Designing a nanobody against a LysR family regulator from Psychrobacter

A glutamate stood on the face of a helix, close to a pair of alanines and a tyrosine, offering a negative charge beside an otherwise rather greasy surface. It belonged to our target, a LysR family transcriptional regulator from Psychrobacter. Every structure here was generated by a model, and every effect on binding was predicted from those structures, not measured.

The target sequence: MLDELIKIDIKTLRSFMAIVECQGVTAAQSRLNVTTSVISGHLTHLEDRLGMTLCHRGRAGFKLTEDGAAVYEACLSFTEAVASFQHQLHYIRQLDSVRGGHIRLCLIDQMPTLFL

The starting nanobody, numbered sequentially along its chain: QVQLQESGGGLVQPGGSLRLSCAASGLTSIIRIMGWFRQAPGKEREFVAMIKTSDGSTDYADSVKGRFTISRDNGKNTVYLQMDSLKPEDTAVYYCAASKFSSALLFRLGQINSWGQGTQVTVSS

Backbone model:
């Protein structure tokens, strides 16, 4: 399970979610503070990894495919699971602090921030 | 499959009110969001209002906030759109929509799994 999670390129997921939420690669540029070529590269990489076309771009603008909608919904579920996990680890740290323990939770410090 | 049937459209004077209904049937257990879109002649179909089946939370297009109210029955298979203070620019065919996705953003973007046939609303003096 965790070995499969380590294979997820979170940067490509973050870029895809921004593209959907901002409705385009150009619009996502300001939110992500990276170039449009980086964002497009992330989208291409994610599509190649999944074997799916997630969105179309053209003169009519940005449009999400049905596969793209399903992947975006999965991304939202993933972020909610990570937030729940982070809250559980935060609660454990509070219990250790109350009991006078000094156990540090290294996983929190190493866990990437998924939506910053 | 989910089938949607709208009712309640009609002709009304400016400032008047109408209440639209949409009954869902078939495999309704997959529905996460129901709501309304509208399409005026020569324009693209646009989002109007939505309600989530999970917690009843709602969202509205800016153009209808404070005038339109979406609600659903206790059985959660029928939604209503109360339209008050109607304006000529509200004239359109109104479509009921249902989505299997729980994201309000996806619904607003028109990621819709089932559409109704539409009901005409005309606001004119």
């Amino acid at each position: 399970m965790l070995d499969e999670l380590i294979k997820i390129d979170i940067k490509t997921l973050r870029s895809f979610m921004a593209i959907v939420e901002c409705q385009g690669v150009t619009a996502a540029q300001s939110r992500l503070n990276v170039t449009t070529s980086v964002i497009s590269g992330h989208l291409t990489h994610l599509e190649d990894r999944l074997g799916m076309t997630l969105c179309h771009r053209g003169r009519a603008g940005f449009k999400l495919t049905e596969d793209g909608a399903a992947v975006y919904e999965a991304c939202l579920s993933f972020t909610e699971a990570v937030a729940s996990f982070q809250h559980q680890l935060h609660y454990i740290r509070q219990l250790d602090s109350v009991r006078g323990g000094h156990i540090r939770l290294c996983l929190i410090d190493q866990m990437p921030t998924l939506f910053l | 499959q989910v089938q949607l049937q709208e009712s309640g459209g009609g002709l009304v004077q400016p400032g008047g009110s109408l209440r639209l209904s949409c009954a869902a049937s078939g495999l309704t257990s997959i529905i996460r969001i129901m709501g309304w879109f509208r399409q005026a002649p020569g324009k693209e179909r646009e989002f109007v209002a939505m309600i989530k089946t999970s917690d009843g939370s709602t969202d509205y297009a800016d153009s209808v906030k404070g005038r339109f109210t979406i609600s659903r029955d206790n059985g959660k298979n029928t939604v209503y759109l109360q339209m008050d203070s109607l304006k000529p620019e509200d004239t359109a065919v109104y479509y009921c929509a249902a989505s299997k996705f729980s994201s309000a953003l996806l619904f607003r973007l028109g990621q819709i799994n089932s559409w109704g046939q539409g009901t005409q609303v005309t606001v004119s003096s």

The nanobody met the target through CDR3. Its Ser102 and Ser103 hydrogen-bonded to that glutamate, Glu73. Binder residues Phe101, Leu105 and Leu106 covered the helical surface around the target's Ala69 and Tyr72, while Leu109 lay against Gln23 and Gln111 reached the loop at Leu64. Each design was made from the best one so far, which I will call the parent.

After Lys100Arg + Ser102Asn + Leu106Ile + Leu109Tyr, binding was predicted to be worse than the parent's. Arg100 formed a salt bridge with the target's Glu66, which the lysine had only grazed. Tyr109 added a hydrogen bond to the backbone of Glu21, and Ile106 kept the leucine's partners. But Glu73 lost its bonds to the side chain at binder position 102 and the backbone at 103, and the binder's Gln111 left Ala69. The new polar contacts apparently did not repay those losses.

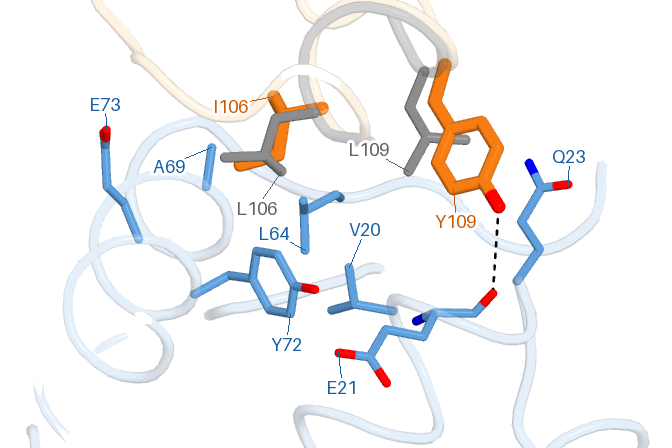
Leu106Ile and Leu109Tyr near the target's Glu21, Gln23, Ala69 and Tyr72, with old side chains in gray, new ones in orange and target residues in blue. Dashes in these pictures mark polar contacts in a single prediction; a bond that most other predictions lack is treated as absent in the text.

Leu105Asn + Leu109Ile brought a large loss in predicted complex formation. The model could no longer place the nanobody reliably, so there were no new contacts to read. Leu105 had rested against the target's Glu21 and Tyr72, and a polar amide was probably a poor replacement beside that ring, although the change at 109 may also have mattered.

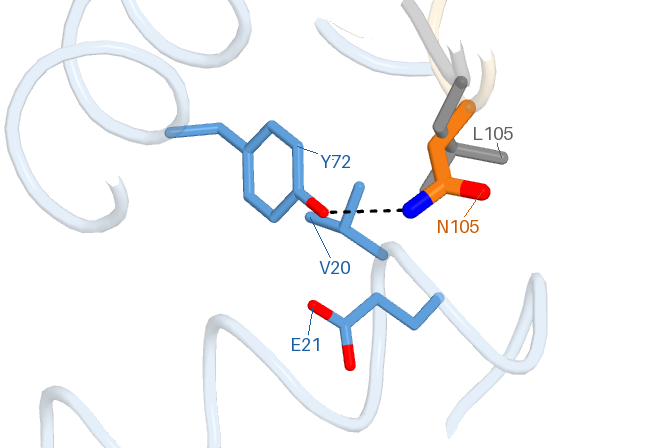
Leu105Asn beside the target's Val20, Glu21 and Tyr72.

Against the target, Ser102Gln made for an essentially unchanged binder in the prediction. Glutamine kept the backbone hydrogen bond to the target's Glu73 but gave up the one made by the serine hydroxyl. That side-chain bond therefore seemed dispensable here, and the parent stayed.

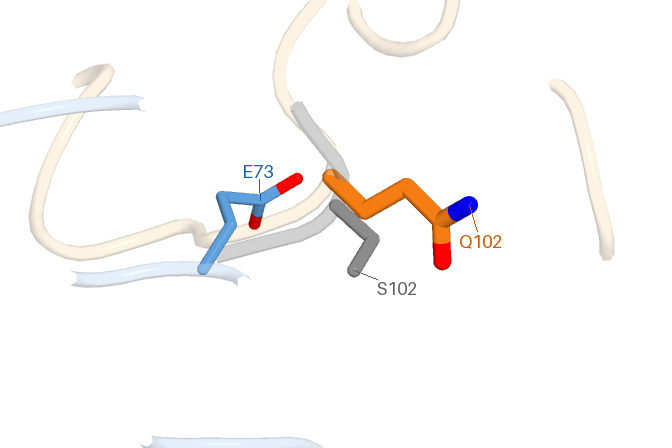
Ser102Gln next to the target's Glu73.

Modelled binding after Lys100Arg + Ser102Asp + Ser103Asp + Leu106Ile was far worse than the parent's, and no dependable complex emerged. Both serines had donated hydrogen bonds to the target's Glu73, and their replacements put negative charges right beside it. Repulsion was a plausible cause, though these substitutions were not separated.

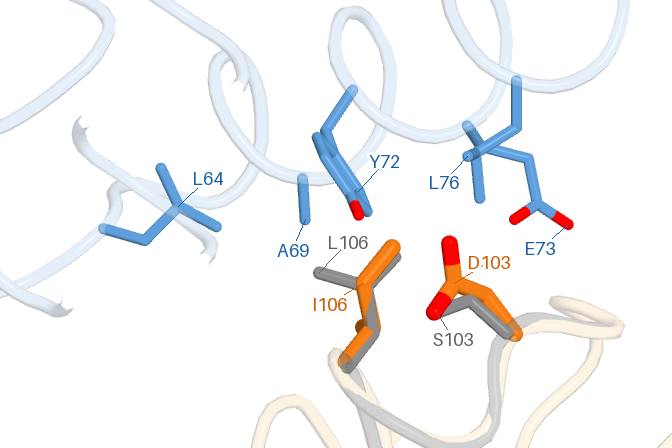
Leu106Ile and Ser103Asp, laid onto the parent's pose, near the target's Ala69, Tyr72, Glu73 and Leu76.

For Leu105Gly, the computed consequence was a large loss, again without a trustworthy placement. This time position 105 changed alone. Glycine removed the side chain that had covered the target's Glu21 and Tyr72, and it may also have loosened the loop. Together with the asparagine design, this suggested that the site needed hydrophobic bulk here.

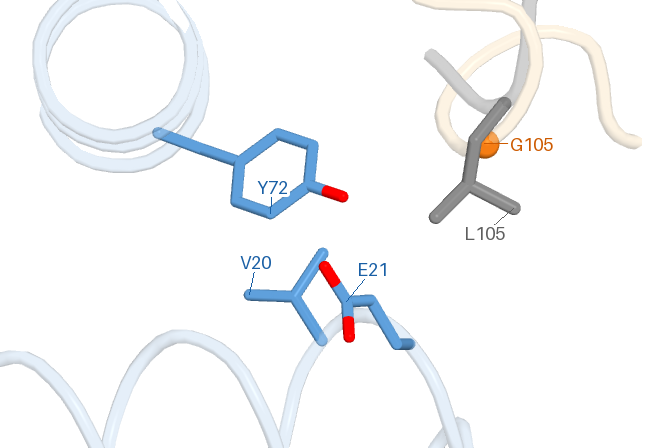
Leu105Gly facing the target's Val20, Glu21 and Tyr72.

Gln111Phe made for a better predicted binder and became the parent. The glutamine had hydrogen-bonded to the backbone of the target's Leu64 and touched Ala69. Phenylalanine surrendered that bond but spread across Leu64, Thr65, Glu66 and Ala69, where the loop entered the helix. Burying this surface under a flat ring was apparently worth more than a hydrogen bond that water could also supply.

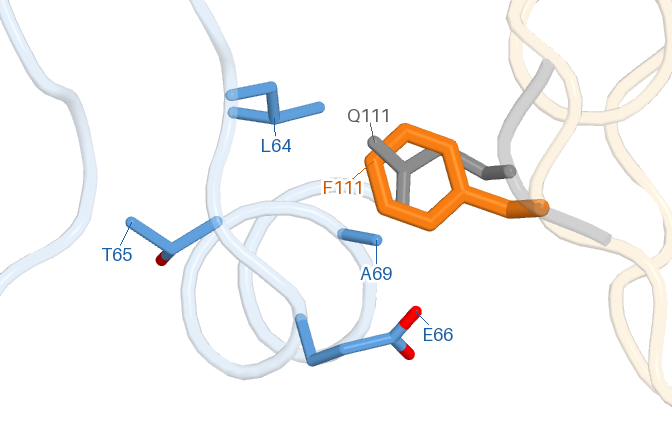
Gln111Phe against the target's Leu64, Thr65, Glu66 and Ala69.

Binding after Phe101Tyr + Leu109Met was expected to be better than the parent's, and both substitutions were carried forward. Tyr101 covered the target's Ala69, Ala70 and Glu73 just as phenylalanine had. Met109 exchanged the leucine's contact with Gln23 for one with Leu64, a more natural partner for a flexible, nonpolar side chain. That may have helped, but neither substitution was tested alone.

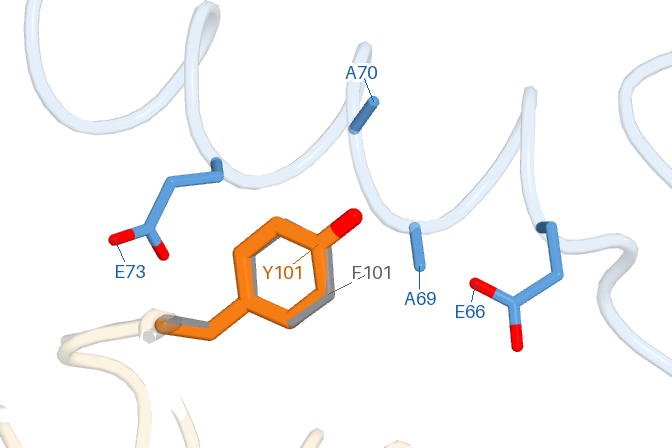
Phe101Tyr among the target's Glu66, Ala69, Ala70 and Glu73.

With Phe111Ile, the predicted effect on complex formation was a loss. Where the ring had stretched from the target's Leu64 to Ala69, isoleucine only brushed Ala69. Being hydrophobic was evidently not enough, and the shorter, branched side chain seemed unable to reach across this patch.

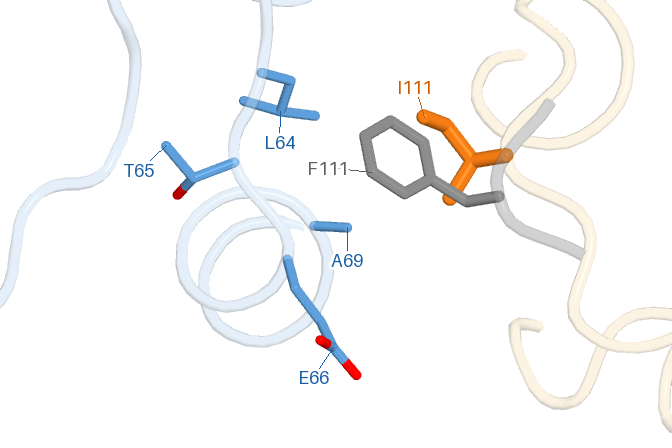
Phe111Ile near the target's Leu64, Thr65, Glu66 and Ala69.

Thr53Leu + Ser103Ala left the binder about as good as its parent in the model, and was not kept. Position 53, in CDR2, had no lasting contact with the target before or after. In this parent, Ser103 only skimmed the target's Tyr72, Glu73 and Leu76, whereas Ala103 recovered the backbone hydrogen bond to Glu73. That bond needed no hydroxyl, but its return brought no clear benefit.

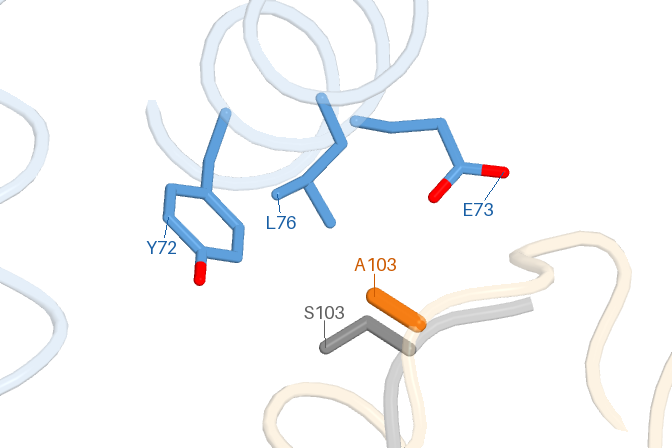
Ser103Ala beside the target's Tyr72, Glu73 and Leu76.

Predicted binding after Thr28Ile + Ser102Thr + Ser103Ala + Asn113Ile was better than the parent's, and this design took its place. Thr102 preserved the serine's backbone and side-chain bonds to the target's Glu73, and Ala103 again bonded to it through the backbone. The binder's Tyr101, though unchanged, now hydrogen-bonded to Glu66. Positions 28, in CDR1, and 113, in CDR3, made no steady target contact with either residue. Threonine's branching might have steadied the loop, but the gain could only be credited to the whole set.

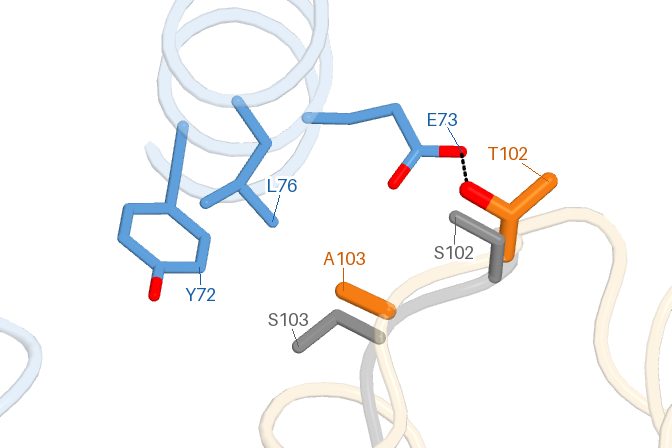
Ser102Thr and Ser103Ala near the target's Tyr72, Glu73 and Leu76.

Tyr101Phe + Ala103Leu + Leu106Tyr + Phe111Tyr produced a large computed loss, with no reliable arrangement of the two proteins. Phe101 lacked the hydroxyl that had reached the target's Glu66, but earlier designs had docked with phenylalanine there. The other substitutions all added bulk, at positions facing Glu73, Ala69 and the Leu64 loop. Crowding was a reasonable guess, but there were no contacts to confirm it.

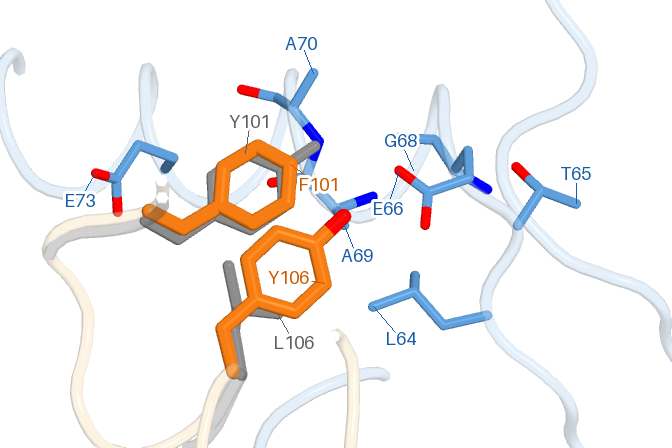
Tyr101Phe and Leu106Tyr, laid onto the parent's pose, near the target's Glu66, Ala69, Ala70 and Glu73.

Against the target, Tyr101Thr + Phe111Trp made for a far worse predicted binder. Thr101 found a hydrogen bond to the target's Glu73, but abandoned the tyrosine's bond to Glu66 and its packing over Ala69 and Ala70. Trp111 held on to Thr65, Glu66 and Ala69 while losing Leu64, and the binder's Ala103 let go of Glu73. Shrinking one residue and enlarging the other probably unsettled the loop, in proportions we could not tell.

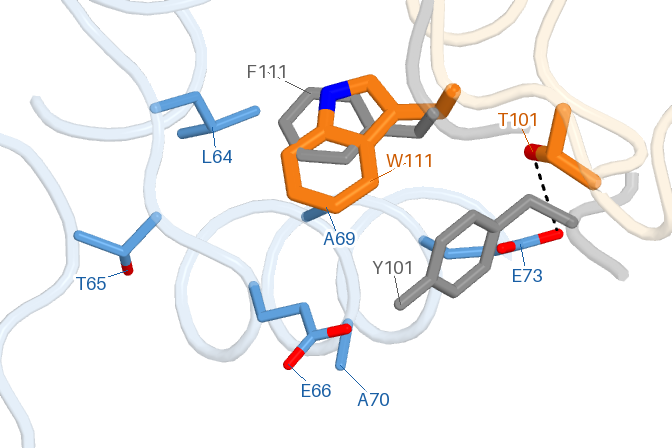
Tyr101Thr and Phe111Trp along the target's Leu64, Thr65, Glu66, Ala69, Ala70 and Glu73.

After Phe111Leu, binding was computed to be far worse than the parent's. Of the ring's partners on the target, leucine kept only Leu64. The change also spread through the binder, as Tyr101 lost Glu66 and Ala70 while Leu106 picked up Glu73. With isoleucine and leucine both falling short, the ring seemed to matter for its breadth, and perhaps for holding its neighbors in position.

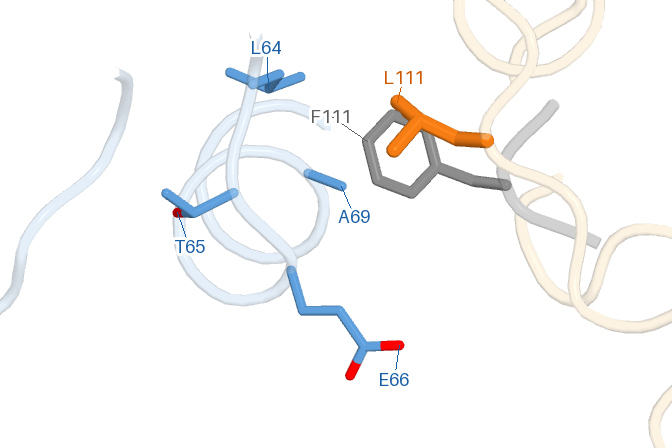
Phe111Leu next to the target's Leu64, Thr65, Glu66 and Ala69.

The modelled consequence of Ala103Asp was a large loss. Aspartate touched the target's Leu76 but no longer made the backbone hydrogen bond to Glu73, and the binder's Leu105 came away from Tyr72. A carboxylate near both a glutamate and a leucine was likely unwelcome on both counts. This single substitution supported the earlier suspicion about acids beside Glu73.

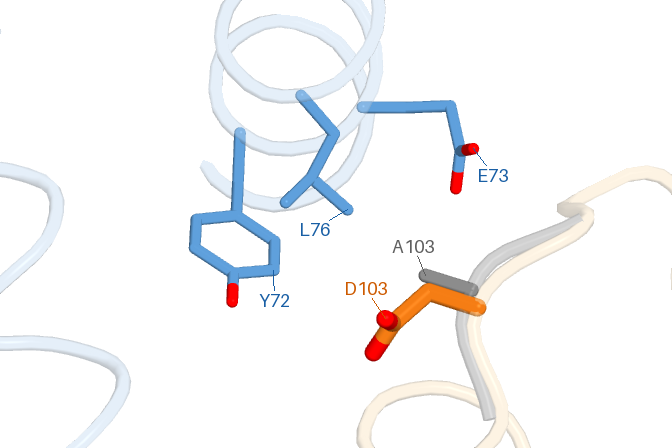
Ala103Asp among the target's Tyr72, Glu73 and Leu76.

Tyr101Lys made for a far worse binder in the prediction. A positive charge might have seemed well suited to the target's Glu66 and Glu73, yet lysine merely lay against Glu73, with no salt bridge. The bond to Glu66 and the cover over Ala69 and Ala70 disappeared, while the binder's Leu106 gained a contact with Glu73. The small alanines presumably left room that a ring filled better than a thin, charged chain.

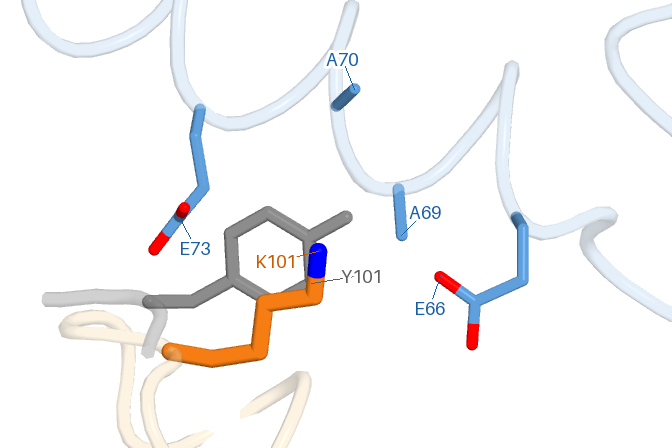
Tyr101Lys near the target's Glu66, Ala69, Ala70 and Glu73.

The best design overall carried Thr28Ile + Phe101Tyr + Ser102Thr + Ser103Ala + Leu109Met + Gln111Phe + Asn113Ile. It was predicted to bind far better than the starting nanobody, and its interface was modelled with confidence.

Its sequence: QVQLQESGGGLVQPGGSLRLSCAASGLISIIRIMGWFRQAPGKEREFVAMIKTSDGSTDYADSVKGRFTISRDNGKNTVYLQMDSLKPEDTAVYYCAASKYTAALLFRMGFIISWGQGTQVTVSS

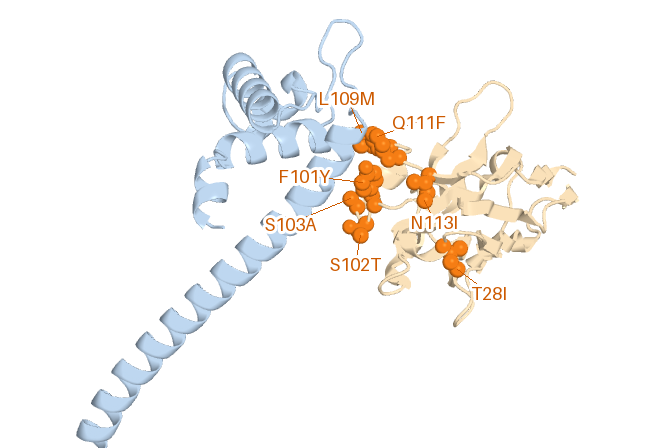
The final complex, with the target in pale blue, the binder in pale orange and side chains that differ from the start as orange spheres.

So what did this target want? The predictions favored a CDR3 with aromatic rings on either side of the target's Ala69: tyrosine at binder position 101, covering Ala70 and bonding to Glu66, and phenylalanine at 111, reaching to the Leu64 loop. They favored leucine at 105, against Val20, Glu21 and Tyr72. Leucine at 106, over Ala69 and Tyr72, and methionine at 109, on Leu64, completed the nonpolar surface, though neither was varied alone. At 102 and 103, small neutral residues offered backbone hydrogen bonds to Glu73, and glutamine was also tolerated at 102.

The predictions argued against acids beside Glu73, against stripping the hydrophobic side chain from 105, and against trading either ring for an aliphatic or charged residue. For all its glutamates, this site appeared to reward well-fitted nonpolar packing more than added positive charge.